# Fitting a nanobody to a helical face of a Palleronia protein

How can a binder grip a surface where small nonpolar side chains sit among acids, amides and bases? That was the problem posed by this largely helical site on a putative lumazine-binding protein from Palleronia, where covering the hydrophobic patches also meant accommodating their polar neighbors.

Target sequence, possibly a single domain: MGAEDAARATLEQFIDATARRDLSLMRSLFHADAAFSGRLGQREVVGSIYPFFDHLAQNEVYSTYAARIVALSAAPGCAGARLEQRELFGATWDTFLHLRDGPEGWQITAMLSCPRA

Starting nanobody: EVQLQASGGGLVQAGGSLRLSCAASRSIDNRIRDGWYRQAPGKQRELVASIINGRNKLYPDSVKGRFAISRDNAENTVYLQMNSLKPEDTAVYYCNTFVSPEENFWGQGTQVTVSS

This is the structural model for those sequences.
């Protein structure tokens, strides 16, 4: 199984976990020290992933949520992706993710969320 | 259509082991995620093990090192080996296989009770 396939499978689980607000699945997809930057509600955040998990826990995701992988670039053990996430927290987002294959398997190590106007 | 049957639960003393099985009624192609969840009374359902893309095995910290997920394709069965069980592991355990948003299969639960 190649790096692109492994990264894509992880991204599909990120999308599913978002759609169903599956917090335990979502947490398992991230490295414990993963970073987040972007907007959460009315705040700009640069720091750890945990404010994002809290935000997902406190805000609804409706059945109109839809996402797609706009771009995925993979190398051995590493990947970067851009997702479009629509109908999420009242907005559409460009979400950038870094992934790597570590001792515990492929996990997301960084997330950047940018709202579209 | 595909049905998942979870089994292997029961009553066990703290420190003991159990092996849960999740048998699919037919072969499932393109399994993206196989997983086990648990839910205790009054608590949210939580993931305790997953295999993503047939390879990535992921566990939350609460069970890491004690639980192991595996898959036997010839038997169309996913297993959860649970060792060093603690009373807080008491819950109904559910298996799940994700192929696509439209083909996201769940088994009925099997009760695991760990006595002190």

Structures and changes in binding were computational predictions, unconfirmed by measurement. Numbering ran sequentially along each chain, without an antibody scheme. Each candidate was built from and compared with the parent sequence, the best design up to that point. All replacements were in the nanobody.

## Asn53Leu, Arg55Lys, Leu58Tyr and Phe98Asn

In CDR2, Asn53 lay against target Met1 and Ala9, Arg55 against Met1, and Leu58 against Ser28 and Gln107. In CDR3, Phe98 touched target Asp16. The four replacements gave a large predicted gain, and this candidate became the parent sequence.

Leu53 and Lys55 kept their predecessors' partners, Tyr58 retained only Ser28, and Asn98 hydrogen-bonded to target Gln13. Binder Pro101 gained contact with Glu12 and Ile15, while binder Asn56 lost its hold on Trp106. Leucine plausibly suited the nonpolar Met1 and Ala9, though no replacement could be credited alone.

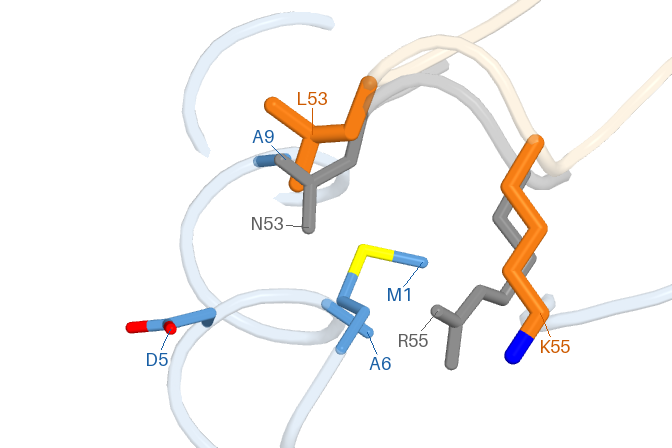
Asn53Leu and Arg55Lys near target Met1 and Ala9, with old side chains gray, new ones orange and target residues blue. The close-ups each come from a single predicted structure, whose polar contacts are dashed; the discussion ignores those that don't recur across predictions.

## Leu53Thr and Glu102Lys

Leu53 covered target Met1 and Ala9, while Glu102 in CDR3 touched Ala19 and made a backbone hydrogen bond to Asp16. The candidate ranked far lower, and no reliable binding orientation emerged. Reduced nonpolar coverage or the charge reversal could have been responsible.

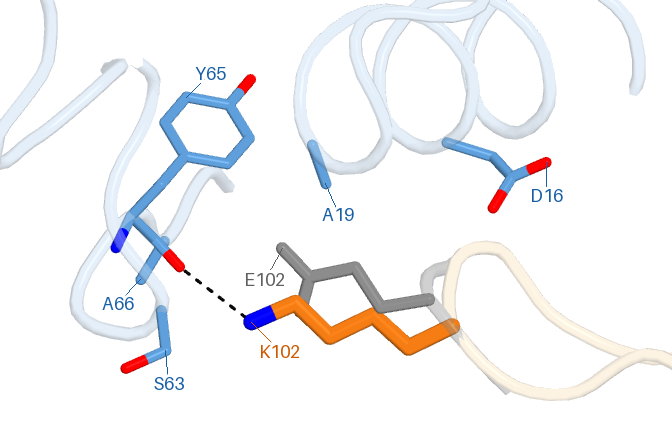
Glu102Lys near target Asp16 and Ala19.

## Arg33Pro and Pro101Ser

Arg33 in CDR1 formed a salt bridge with target Asp16, hydrogen-bonded to Gln13 and rested on Leu25, despite the like charge of nearby Arg20. Pro101 touched target Glu12 and Ile15. The result was a large predicted loss, with the complex left uncertain. Proline could not reproduce arginine's polar interactions, and serine may have loosened CDR3.

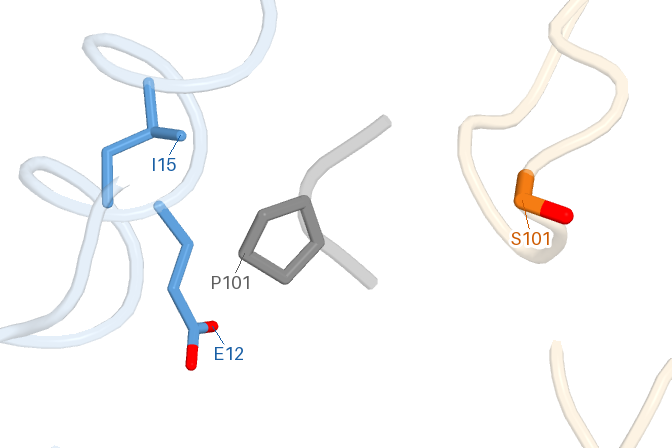
Pro101Ser overlaid on the parent pose near target Glu12 and Ile15.

## Arg33Met and Tyr58Ile

Arg33 engaged target Gln13, Asp16 and Leu25, and Tyr58 rested on Ser28. This pair was predicted to bind much more weakly and could not be placed reliably. Methionine offered a long chain without the charge, suggesting that packing alone was insufficient, although losing the ring at 58 may also have mattered.

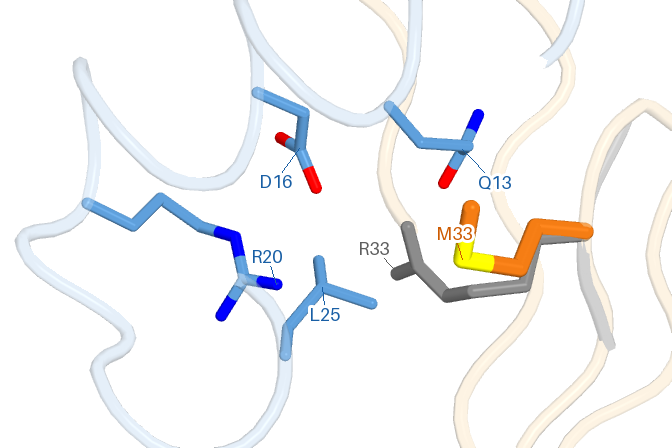
Arg33Met overlaid on the parent pose near target Gln13, Asp16 and Leu25.

## Ile32Leu, Tyr58Phe, Asn98Lys and Asn104Lys

Ile32 in CDR1 lay along target Ala9, Glu12 and Gln13, and Tyr58 met Ser28. Asn98 and Asn104 in CDR3 hydrogen-bonded to Gln13 and Asp16, respectively. The candidate underperformed badly in silico, with no dependable pose. The lysines may have brought too much positive charge near binder Arg33 and target Arg20.

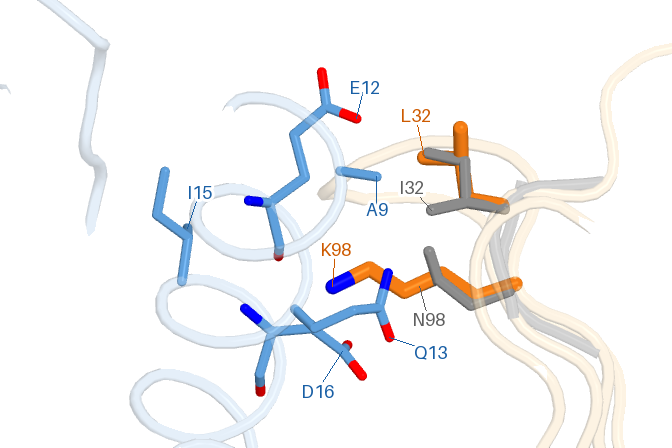
Ile32Leu and Asn98Lys overlaid on the parent pose near target Ala9, Glu12 and Gln13.

## Ile32Leu, Arg33Tyr, Glu102Arg and Asn104Arg

Ile32 and Arg33 both touched target Gln13, while Arg33, Asn104 and the Glu102 backbone converged on Asp16. These replacements were expected to reduce affinity sharply, and the orientation was unresolved. Arginines in CDR3 apparently could not compensate for the one removed from CDR1.

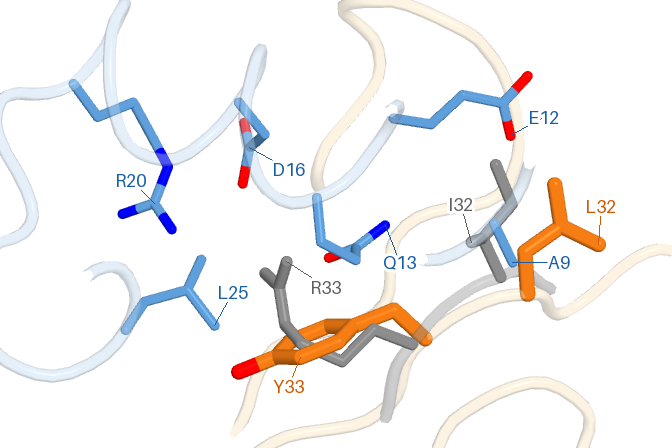
Arg33Tyr and Ile32Leu overlaid on the parent pose near target Ala9, Gln13 and Asp16.

## Arg33Val, Leu53Asp, Asn98Asp and Glu102Tyr

Arg33 and Glu102 contacted target Asp16, Leu53 covered Met1 and Ala9, and Asn98 bonded to Gln13. A large predicted loss followed, without a credible complex. In the parent's orientation, one new carboxylate would have faced a nonpolar patch and the other the acidic Glu12 and Asp16, both probably unfavorable settings.

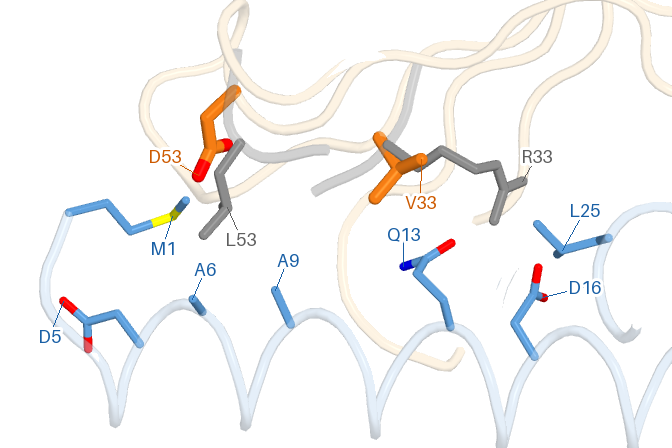
Arg33Val and Leu53Asp overlaid on the parent pose near target Met1, Ala9 and Asp16.

## Arg33Gly and Asn98Met

Both original side chains hydrogen-bonded to target Gln13, and Arg33 also paired with Asp16. The candidate ranked far lower and had no well-defined placement. Neither new residue could supply comparable side-chain bonds, which likely left this polar stretch poorly matched.

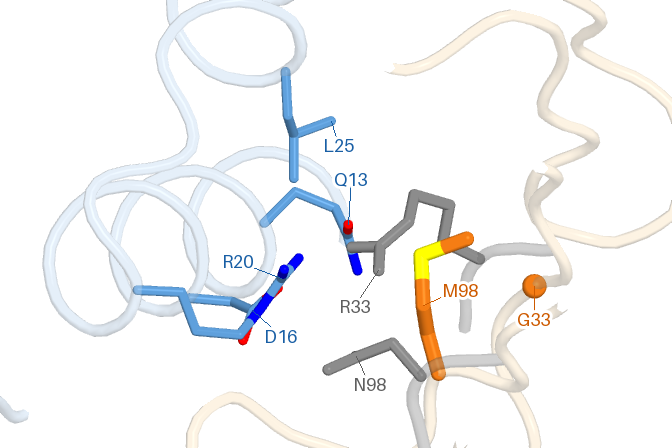
Arg33Gly and Asn98Met near target Gln13 and Asp16.

## Pro101Thr and Asn104Asp

Pro101 sat against target Glu12 and Ile15, and Asn104 hydrogen-bonded to Asp16. The pair was predicted to bind more weakly.

Thr101 touched Ile15 and Asp16 and made a backbone hydrogen bond to Arg20. Asp104 formed a salt bridge with Arg20 but also lay close to Asp16. Repulsion between the acids, or the loss of proline's rigidity, may have outweighed the new bonds.

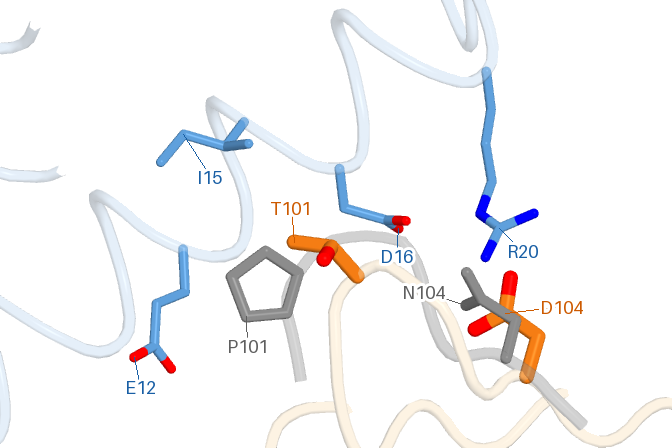
Pro101Thr and Asn104Asp near target Ile15, Asp16 and Arg20.

## Ile32Leu, Tyr58Ile, Asn98Phe and Glu102Gly

Ile32 and Asn98 shared target Gln13, Tyr58 touched Ser28, and Glu102 met Asp16 and Ala19. In silico, the candidate underperformed by a wide margin and yielded no trustworthy pose. Altered packing or a more flexible CDR3 could have contributed, but the cause remained unclear.

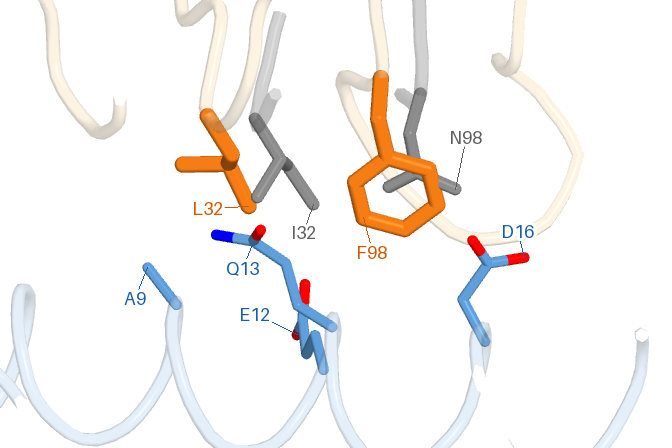
Ile32Leu and Asn98Phe near target Ala9, Gln13 and Asp16.

## Tyr58Phe and Asn98Tyr

Tyr58 rested on target Ser28, and Asn98 hydrogen-bonded to Gln13. These replacements were expected to enhance affinity, and the candidate became the new parent sequence.

Phe58 stayed on Ser28, while Tyr98 traded the hydrogen bond for packing across Gln13 and Asp16. Binder Pro101 lost contact with Glu12 and Ile15, and Ile32 with Gln13. Tyrosine may have combined broad coverage with a polar tip suited to these surroundings, though its effect was not separated from that of Phe58.

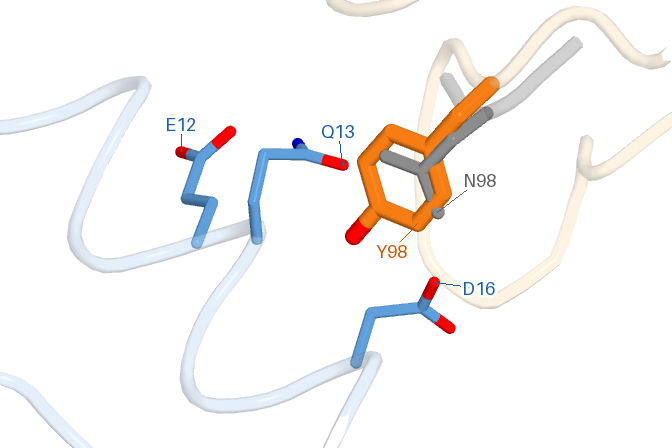
Asn98Tyr near target Glu12, Gln13 and Asp16.

## Phe58Ile and Tyr98Phe

Phe58 contacted target Ser28, and Tyr98 spanned Gln13 and Asp16. The predicted loss was large, and the binding geometry became uncertain. Branched isoleucine may have fitted Ser28 poorly. The missing hydroxyl at 98 was another possibility, although no hydrogen bond to the target had been modelled for it.

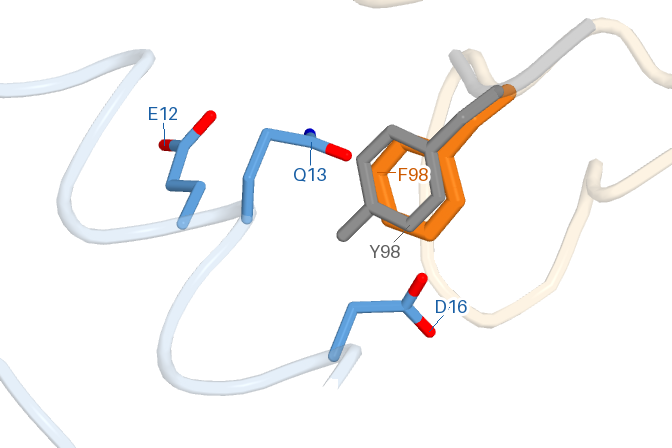
Tyr98Phe near target Gln13 and Asp16.

## Ile32Ala, Arg33Glu, Ile52Phe and Asn104Asp

Ile32 touched target Ala9, and Arg33 paired with Asp16. Ile52 in CDR2 only grazed Ala9, Gln13 and Leu29, as Asn104 did Asp16 and Arg20. The candidate ranked far lower, with no convincing orientation. Exchanging the salt bridge for acids near Asp16 probably introduced repulsion, whatever the size changes at 32 and 52 contributed.

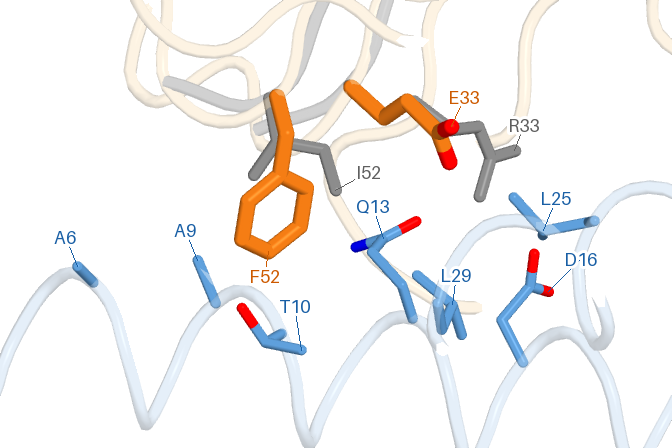
Arg33Glu and Ile52Phe overlaid on the parent pose near target Gln13, Asp16 and Leu29.

## Ile32Val, Leu53Phe, Asn56Asp and Tyr98Phe

Ile32 and Leu53 shared target Ala9, with Leu53 also on Met1. Asn56 in CDR2 touched Gly105 and hydrogen-bonded to the Trp106 backbone, and Tyr98 covered Gln13 and Asp16. The combination was predicted to bind more weakly.

The nanobody adopted a different pose. Its Phe53 met target Leu23, Arg27, Tyr50 and Phe53, while Val32 touched Leu23, Asp56 touched Tyr50, and Phe98 reached Arg21 and Ala57. The new aromatic packing apparently did not repay the loss of the original interface.

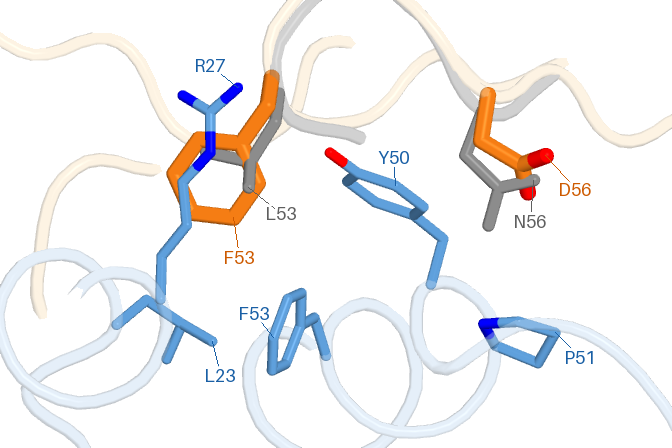
Leu53Phe and Asn56Asp near target Leu23, Arg27 and Tyr50, with the parent overlaid on the candidate's pose.

## Arg33Gln and Asn104Glu

Arg33 bonded to target Gln13 and Asp16, while Asn104 sat at the fringe of Asp16 and Arg20. A steep drop in affinity was expected, and no pose was well supported. Glutamine could donate hydrogen bonds but could not balance Asp16's charge, and Glu104 may have added repulsion.

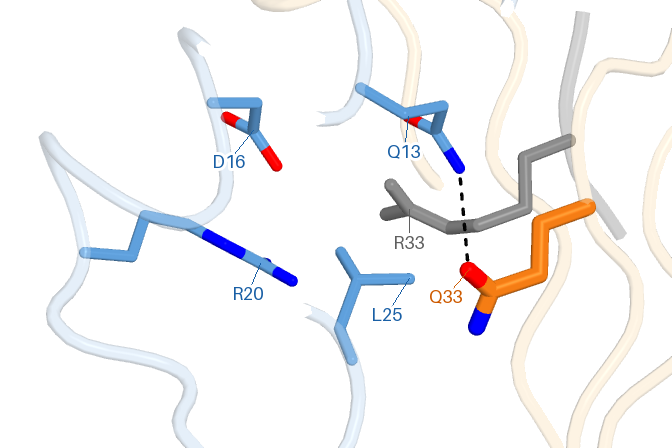
Arg33Gln near target Gln13, Asp16 and Arg20.

## Leu53Ser and Asn104Gln

Leu53 covered target Met1 and Ala9, and Asn104 made only glancing contact with Asp16 and Arg20. The candidate underperformed heavily in silico.

Ser53 kept Met1 but lost Ala9. Gln104 hydrogen-bonded to Asp16, and binder Ile52 and Asn56 gained packing on Ala9 and Trp106, respectively. These additions may not have offset placing a small polar group on a nonpolar patch.

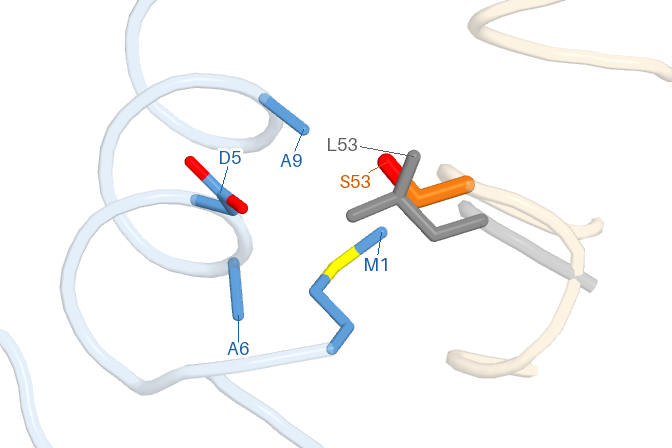
Leu53Ser near target Met1 and Ala9.

## Leu53Gly and Asn104His

Leu53 again started against target Met1 and Ala9, with Asn104 skirting Asp16 and Arg20. The outcome was a predicted loss.

Gly53 scarcely reached either partner, His104 remained peripheral, and binder Ile52 picked up Ala9. Reduced nonpolar coverage was a likely cause, though the contacts did not explain why this loss was milder than with Ser53 and Gln104.

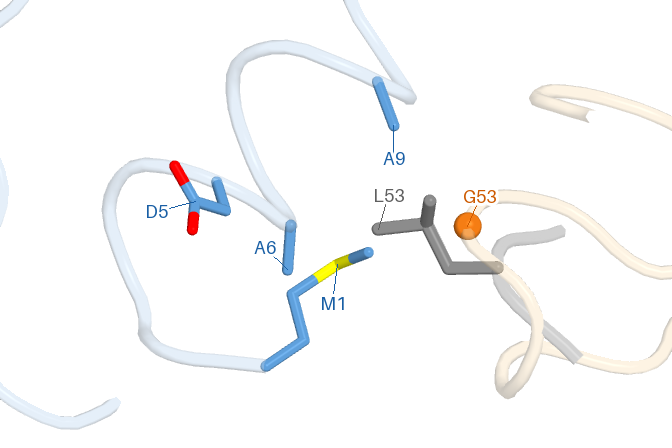
Leu53Gly near target Met1 and Ala9.

## The final design and the target's preferences

The best design came from the Tyr58Phe and Asn98Tyr candidate. It differed from the start by Asn53Leu, Arg55Lys, Leu58Phe and Phe98Tyr, and was predicted to bind much more tightly, with a confidently modelled interface.

Final nanobody: EVQLQASGGGLVQAGGSLRLSCAASRSIDNRIRDGWYRQAPGKQRELVASIILGKNKFYPDSVKGRFAISRDNAENTVYLQMNSLKPEDTAVYYCNTYVSPEENFWGQGTQVTVSS

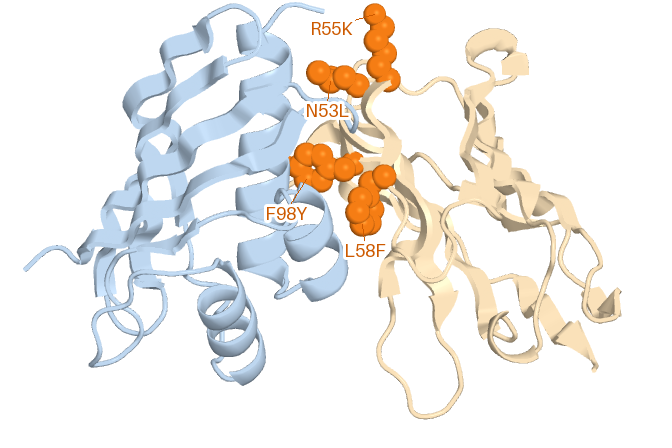
The final complex, with the target pale blue, the binder pale orange and side chains differing from the start as orange spheres.

The predictions favored arginine at binder position 33, whose reach and charge served target Gln13, Asp16 and Leu25. Every candidate replacing it ranked far lower, although each carried other changes. They also favored leucine at 53 over Met1 and Ala9, phenylalanine at 58 against Ser28, and tyrosine at 98 across Gln13 and Asp16.

Binder Ile32 on Ala9, Lys55 on Met1 and Asn56 at the Trp106 backbone supported the interface. Framework Tyr37 hydrogen-bonded to target Asp22, and Leu47 met Ser24 and Leu25, but neither was varied.

With the caveat that no replacement was tested alone, the predictions favored avoiding small or polar residues at 53, isoleucine at 58, added positive charge in CDR3 and new acids near target Asp16.